User: The target is a SEC-C metal-binding domain-containing protein from Azospirillum.

Target sequence: MDFPPLALNSSTPKAVTNIIEEFCRSIAPAPPVFVPVVPEPTAVVSECFPNVAAKVERDGGEIAYGWSIWEWPEVFIEAEHHAVWRSPTGDLIDVTPRPEREKKVLFVPDPETVYDWESNRRIDNRRLAIADDPYLREFLENAAEMAAFMERKSVGLTVSFNPAELFPLASRQQVLLNYLAERYGKKGRGQNQRRVGRNDPCPCGSGKKFKKCHGND

Starting nanobody, numbered sequentially: QVQLVESGGGLAQAGGSLRLSCAASGRTSIIRSSAWFRQPPGKEREFVAAGNVGSRTRYYADSVKGRFTISRDNAKNTVYLQMNSLKPEDTAVYYCAASRRRGPFFVEEYDYWGQGTQVTVSS

Computed backbone of the complex, before any changes:
Amino acid sequence: MDFPPLALNSSTPKAVTNIIEEFCRSIAPAPPVFVPVVPEPTAVVSECFPNVAAKVERDGGEIAYGWSIWEWPEVFIEAEHHAVWRSPTGDLIDVTPRPEREKKVLFVPDPETVYDWESNRRIDNRRLAIADDPYLREFLENAAEMAAFMERKSVGLTVSFNPAELFPLASRQQVLLNYLAERYGKKGRGQNQRRVGRNDPCPCGSGKKFKKCHGND
Amino acid sequence: QVQLVESGGGLAQAGGSLRLSCAASGRTSIIRSSAWFRQPPGKEREFVAAGNVGSRTRYYADSVKGRFTISRDNAKNTVYLQMNSLKPEDTAVYYCAASRRRGPFFVEEYDYWGQGTQVTVSS
């Protein structure tokens, strides 16, 4: 099963806040660290485990298991099971390209949670609501319910299901994501909308930069 | 942009087999998921099978479980649907679809579509 971040606009945290640190401690005892992203030429987005395994085969070192931290700032944070390369000299490097070509990831080392190379099955993400919003909590619960549904329908590498049984969960997910996009920002699932940059002209036509007009918090 | 072209449709007898192909061209590096949908006569387009790029996990509608197999040839940027033990209810226009995100199973979640290929299964 595959567990991408719930929102396409999720990003790498810029700093380790107190709430991010507490969330990371709930996952594994090691502290979170920023790891530079230096993609291998042949590495594929979203394929961190085979990417790192290929790197180890070519250049030595080892696979460092853990969790990649994603955030929708002020809304929720999410941990995705991940792997980075530990070089023979002990440096951590993420060899997997990021969707937005980010130069670093926030990584929680967790050597106890390894990838199942026999089944190639992934484990579900860990999530924490930041905003106190019952619809956000329902969105996160819906995501867990969809993951559990797919797990129950899994036999080896095959997932078979009745689309009509999944449709209520998937339909509700889309409604909740649209609500969250309206309330907390424009970034919605399945949509890649160009955002107005802080230094762009404000779309209201004032002639001011966005950060000095409608983008002023 | 991405272009998708299906081939391999046609007429088959019940119990027979067909293999559909979906060749992708253009900016194929942005594709994260590939799927097959079908539209039976007078019905809505429905999910058949899907797979995410780089994942070995394959997703199927229960109606085709054990009879259809989705596969991918990365070198050719081509997705296949092997259709065995065909039934008259498999008669439909089959569509190849691709998405920039992983995990989608519904029509609204797919960004790119082929033109469709007719599959007709006679009893």
């Amino acid at each position: 099963m595959d567990f991408p971040p719930l929102a396409l606009n999720s990003s790498t945290p810029k700093a380790v806040t107190n709430i991010i640190e507490e969330f990371c401690r709930s996952i594994a005892p090691a502290p979170p660290v920023f790891v530079p992203v230096v993609p291998e030429p042949t590495a594929v987005v979203s394929e961190c485990f085979p990417n790192v395994a290929a790197k180890v085969e070519r250049d030595g070192g080892e696979i460092a298991y853990g969790w990649s931290i994603w955030e929708w700032p002020e809304v929720f944070i999410e941990a995705e099971h991940h792997a980075v390369w530990r070089s023979p000299t002990g440096d951590l490097i993420d060899v997997t390209p990021r969707p937005e070509r980010e130069k670093k990831v926030l990584f929680v080392p967790d050597p106890e949670t390894v990838y199942d190379w026999e089944s190639n099955r992934r484990i579900d993400n860990r999530r924490l609501a930041i905003a106190d919003d019952p619809y956000l909590r329902e969105f996160l619960e819906n995501a867990a319910e969809m993951a559990a549904f797919m797990e129950r329908k899994s036999v080896g590498l095959t997932v078979s299901f009745n689309p009509a049984e999944l449709f209520p969960l998937a339909s509700r997910q889309q409604v909740l994501l649209n609500y969250l996009a309206e309330r907390y920002g424009k970034k919605g699932r399945g949509q890649n909308q160009r955002r107005v940059g802080r230094n762009d002209p404000c779309p209201c036509g004032s002639g001011k930069k966005f950060k000095k007009c409608h983008g002023n918090d | 942009q991405v272009q998708l072209v299906e081939s391999g449709g046609g007429l088959a007898q019940a119990g027979g087999s067909l293999r559909l192909s979906c060749a992708a061209s253009g900016r194929t590096s942005i594709i994260r998921s590939s799927a097959w949908f079908r539209q039976p006569p007078g019905k809505e387009r429905e999910f058949v099978a899907a797979g995410n790029v780089g994942s070995r996990t394959r997703y199927y509608a229960d109606s085709v479980k054990g009879r259809f197999t989705i596969s991918r040839d990365n070198a050719k940027n081509t997705v296949y649907l092997q259709m065995n033990s065909l039934k008259p209810e498999d008669t439909a226009v089959y569509y190849c679809a691709a998405s920039r995100r992983r995990g989608p199973f519904f029509v609204e979640e797919y960004d790119y579509w082929g033109q469709g290929t007719q599959v007709t299964v006679s009893s």

Expert: All structures and binding effects discussed here are computed predictions, not measurements.

User: What happens with arginine 56 to asparagine, tyrosine 59 to lysine and arginine 102 to lysine in the binder?

Expert: This mutant scores far below the parent sequence and has no reliable pose. In the parent, CDR2's Arg56 hydrogen-bonds to target Asn120, while Tyr59 bonds to target Asp2 and rests against Val159 and Phe161. CDR3's Arg102 forms a salt bridge with that same aspartate. Any of these mutations could be responsible.

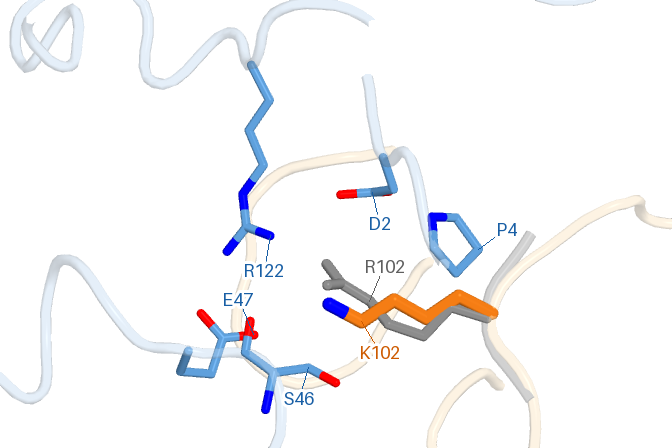
Arginine 102 to lysine, overlaid on the parent's pose near Asp2 and Ser46, with the old side chain gray, the new orange and target residues blue. Throughout, dashed lines are the polar contacts of just the one model drawn; the text goes by what most predictions agree on, which may be fewer bonds.

User: And valine 53 to lysine, arginine 56 to lysine and phenylalanine 106 to tyrosine?

Expert: It ranks about level, so the parent stays. Position 53 only grazes the target either way. Lys56 keeps target Leu157 but loses Asn120, and CDR3's Tyr106 keeps target Phe167 and Ala170 but loses Leu166. A new bond from binder Asp62 to target Ser160 may partly compensate.

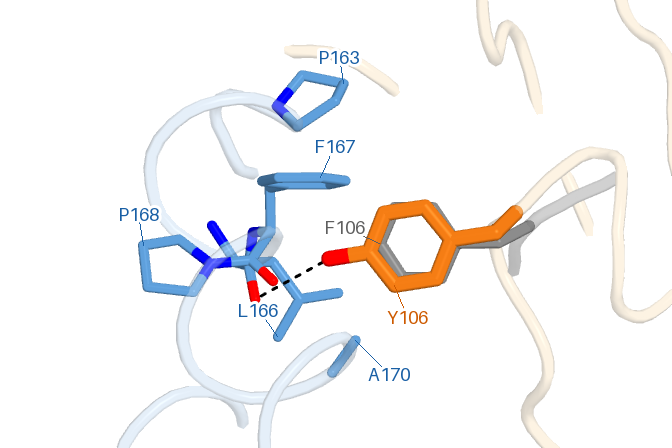
Phenylalanine 106 to tyrosine, beside target Leu166, Phe167 and Ala170.

User: What about glycine 54 to tyrosine, threonine 57 to isoleucine and tyrosine 59 to lysine?

Expert: It ranks far lower, with no dependable pose. The parent's Gly54 backbone bonds to target Glu47, and Thr57 to the backbone of target Met1. Isoleucine lacks threonine's hydroxyl, and the Tyr59 ring is gone again.

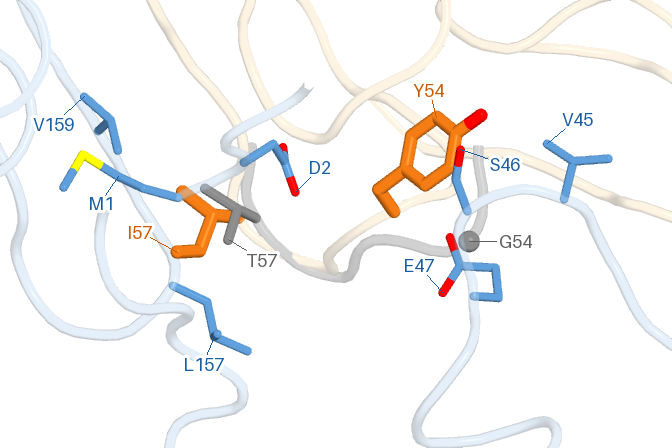
Glycine 54 to tyrosine and threonine 57 to isoleucine, overlaid on the parent's pose near target Met1 and Glu47.

User: Tyrosine 59 to arginine, arginine 102 to lysine and phenylalanine 106 to glutamine?

Expert: Predicted binding is far worse, and the pose is uncertain. Two aromatic rings that cover hydrophobic target residues give way to polar side chains, a plausible cause.

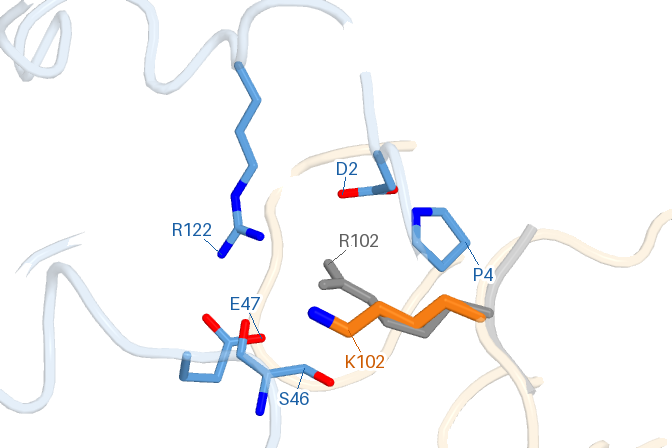
Arginine 102 to lysine, overlaid on the parent's pose near target Asp2, Pro4 and Arg122.

User: How about arginine 100 to methionine, valine 107 to proline and glutamate 108 to aspartate?

Expert: This mutant ranks higher and becomes the parent sequence. Arg100 only brushes target Asn192, and none of the new CDR3 residues holds a steady contact. The pose shifts, so the effect may come through loop shape; the contacts don't explain it.

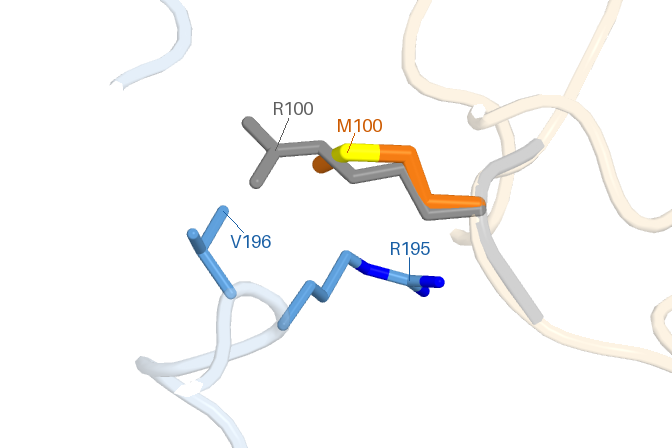
Arginine 100 to methionine, with the old binder overlaid on the new pose near target Arg195 and Val196.

User: Glycine 54 to arginine, tyrosine 59 to glycine and aspartate 111 to asparagine?

Expert: It scores far below the new parent. Gly59 gives up tyrosine's bonds to target Asp2 and nearly all its packing, and binder Asn52 also loses Asp2 as the pose moves. Arg54 hardly reaches the target, and position 111 has no steady contact.

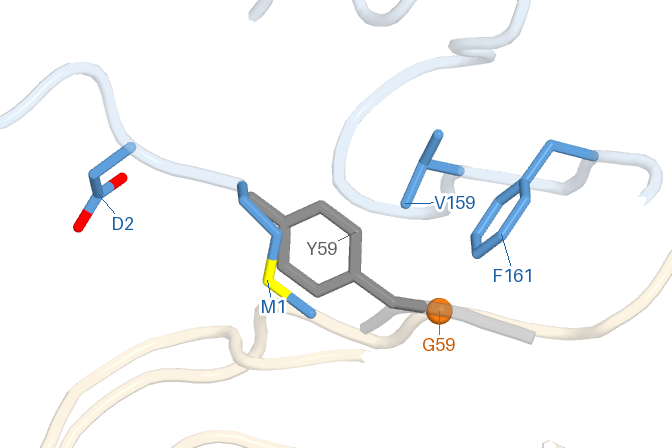
Tyrosine 59 to glycine, beside target Asp2, Val159 and Phe161.

User: Glycine 54 to valine, serine 55 to alanine and arginine 56 to phenylalanine?

Expert: The mutant ranks worse. In this parent, Arg56 forms a salt bridge with target Glu47; phenylalanine keeps only the packing against target Leu157. Ala55 lacks serine's bond to target Asp2, and Val54 adds little. Lost polar pairing is a likely cost.

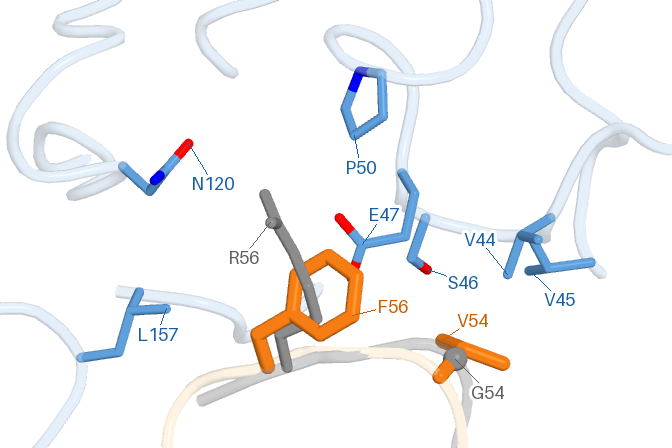
Arginine 56 to phenylalanine and glycine 54 to valine, near target Glu47 and Leu157.

User: What does arginine 102 to glutamate do alone?

Expert: It is predicted to bind better and is carried forward. Position 102 trades a hydrogen bond to target Ser46 for packing against Pro4. Meanwhile, binder Arg56 gains a bond to target Tyr115, and binder Thr57 one to target Asp2. The benefit may be indirect, with CDR2 settling more favorably.

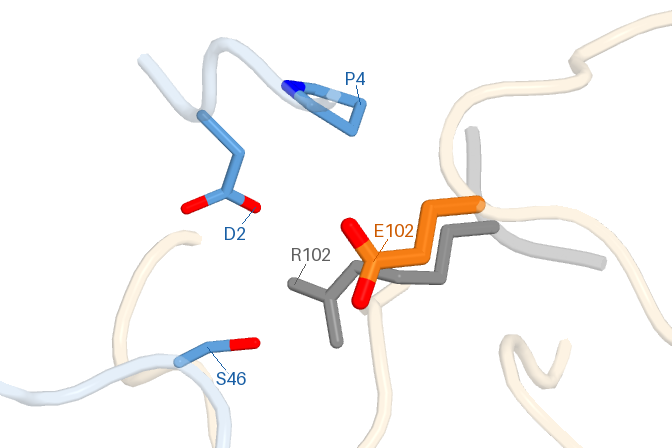
Arginine 102 to glutamate, beside target Asp2, Pro4 and Ser46.

User: And tyrosine 59 to phenylalanine?

Expert: That ranks lower. The ring still lies against target Val159 and Phe161, and adds Met150, but without the hydroxyl its bonds to Asp2 disappear. The pose shifts, and the bonds just gained by binder Arg56 and Thr57 go too. Packing alone seems insufficient here.

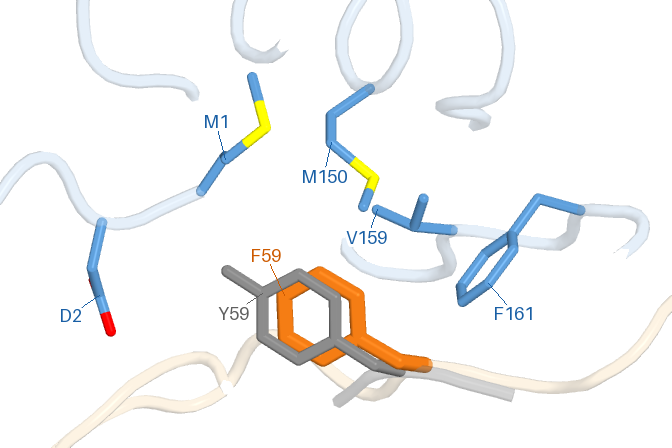
Tyrosine 59 to phenylalanine, among target Asp2, Met150, Val159 and Phe161.

User: Asparagine 52 to aspartate, serine 55 to lysine and arginine 56 to lysine?

Expert: It scores below the parent. Lys55 makes a salt bridge with target Asp2, but binder positions 52, 57 and 59 all lose their bonds to it, perhaps partly because Asp52 brings a like charge. Lys56 drops arginine's links to target Glu47, Tyr115 and Asn120.

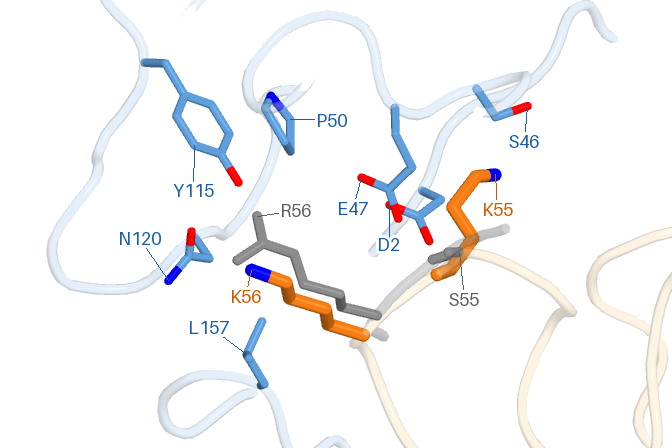
Arginine 56 to lysine and serine 55 to lysine, near target Asp2, Glu47 and Tyr115.

User: Arginine 32 to lysine, serine 34 to threonine and arginine 56 to aspartate?

Expert: Predicted binding is worse. The two CDR1 positions have little or no target contact before or after. Asp56 replaces the salt bridge to target Glu47 with a nearby like charge, so repulsion probably contributes.

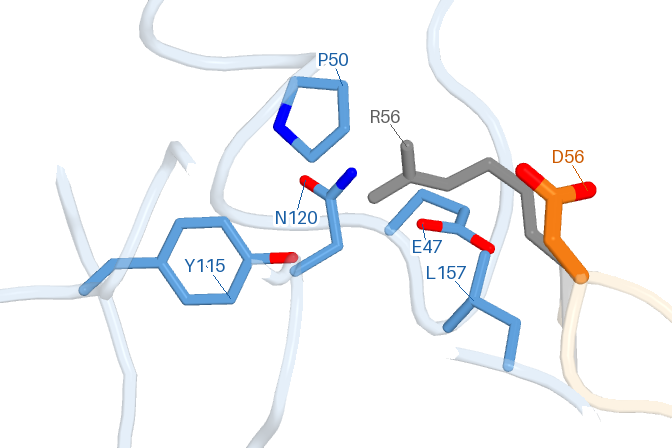
Arginine 56 to aspartate, near target Glu47, Tyr115 and Asn120.

User: What about tyrosine 59 to lysine by itself?

Expert: It ranks far worse, and no trustworthy pose emerges. Lysine could in principle pair with target Asp2, but a flexible, charged chain probably cannot replace a ring against Val159 and Phe161. This mutation may be enough to explain the earlier mutants containing it.

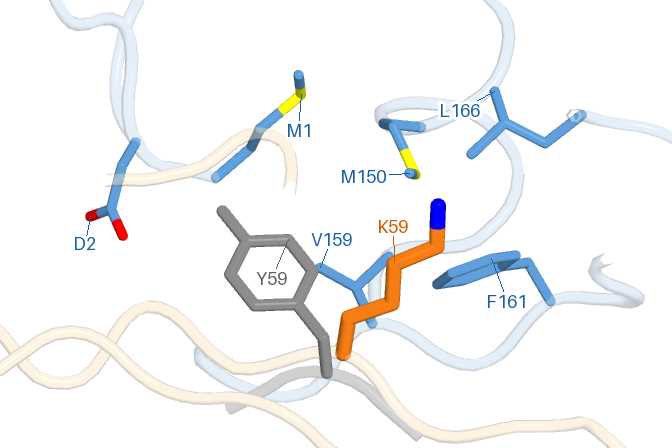
Tyrosine 59 to lysine, overlaid on the parent's pose near target Asp2, Val159 and Phe161.

User: And tyrosine 59 to histidine?

Expert: This scores far below the parent too. Histidine still touches target Val159 and Phe161 but makes no bond to Asp2, and binder Arg56 loses its salt bridge. Shorter than tyrosine and more polar than phenylalanine, it may serve neither role well.

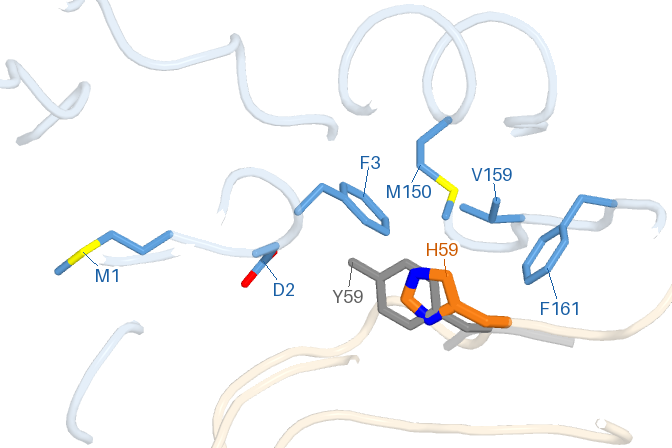
Tyrosine 59 to histidine, beside target Asp2, Val159 and Phe161.

User: Glycine 54 to tyrosine, phenylalanine 105 to tyrosine and glutamate 109 to tyrosine?

Expert: The mutant ranks lower. Tyr54 gains packing against target Val44 and Val45, but the pose moves and binder Arg56 loses several contacts. In CDR3, Tyr105 keeps target Met150 and Phe161 but loses Leu166, and position 109 no longer grazes Gln174. No single cause is isolated.

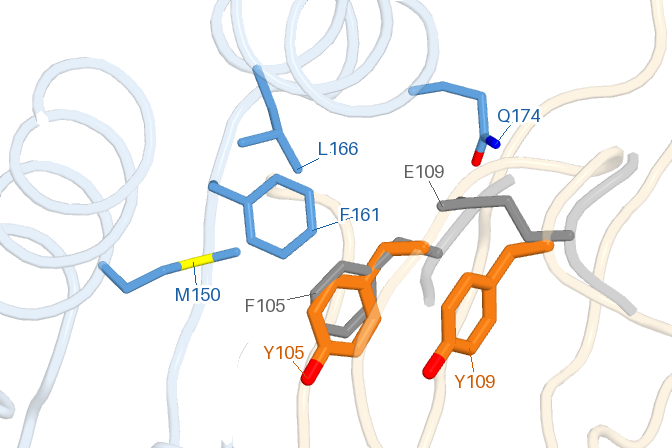
Phenylalanine 105 to tyrosine and glutamate 109 to tyrosine, near target Met150, Phe161, Leu166 and Gln174.

User: Arginine 58 to alanine, methionine 100 to proline and proline 104 to valine?

Expert: It scores above the parent and replaces it. Position 58 bonds to target Leu157 and Val159 through its backbone, which alanine preserves. Positions 100 and 104 have no steady contacts, and binder Tyr59 loses its bond to the side chain of target Asp2 while keeping the backbone one. The contacts leave the gain unexplained.

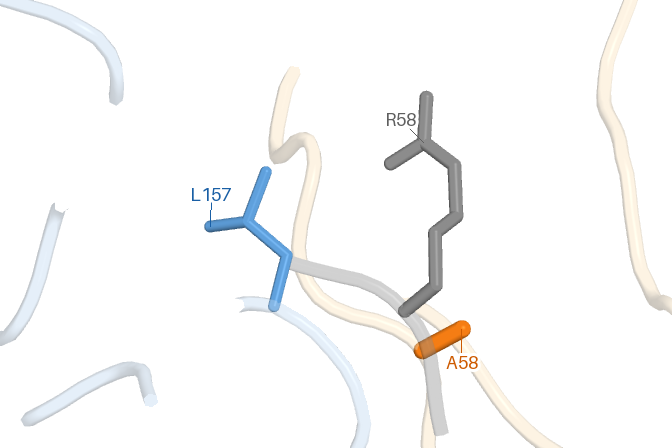
Arginine 58 to alanine, beside target Leu157.

User: Phenylalanine 106 to leucine?

Expert: It ranks about the same, and the parent is kept. Leucine retains target Phe167 and Ala170, loses Pro163 and Leu166, and adds Ser171. This helical patch seems to accept different hydrophobic shapes.

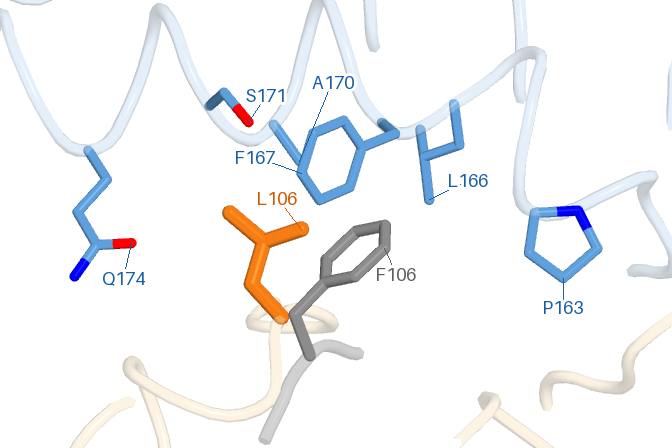
Phenylalanine 106 to leucine, beside target Leu166, Phe167, Ala170 and Ser171.

User: Which design is best overall?

Expert: The current parent, which ranks far higher than the start and has a confidently predicted interface. It carries Ala58, Pro100, Glu102, Val104, Pro107 and Asp108.

Final sequence: QVQLVESGGGLAQAGGSLRLSCAASGRTSIIRSSAWFRQPPGKEREFVAAGNVGSRTAYYADSVKGRFTISRDNAKNTVYLQMNSLKPEDTAVYYCAASPREGVFFPDEYDYWGQGTQVTVSS

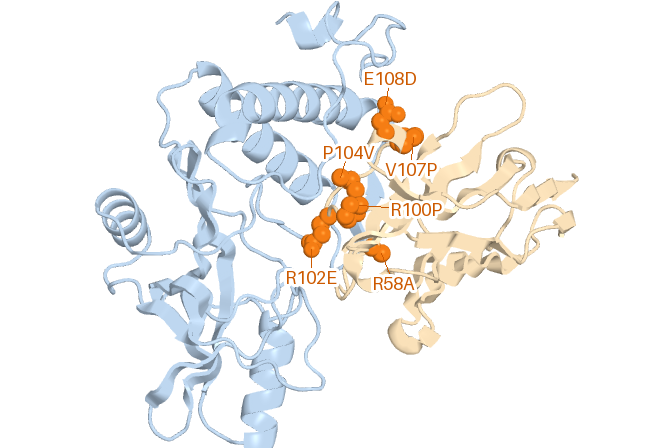
The final complex, with the target pale blue, the binder pale orange and side chains that differ from the start as orange spheres.

User: What does this target want from a binder?

Expert: The predictions favor tyrosine at binder position 59 above all, with its ring against target Met150, Val159 and Phe161 and its hydroxyl toward Asp2. Binder Asn52, Ser55 and Thr57 supply further neutral hydrogen bonds to that aspartate, while Arg56 links target Glu47, Tyr115 and Asn120. Binder positions 58, 60 and 62 pair with the target's Leu157 to Phe161 stretch through the backbone, so alanine suffices at 58.

Binder Phe47, Phe105 and Phe106 cover the hydrophobic surface from target Phe161 to Ala170, with leucine tolerated at 106. Glutamate is favored over arginine at 102. The predictions argue against replacing Tyr59 and, less firmly because those mutations come in groups, against enlarging Gly54 or putting negative charge at 52 or 56.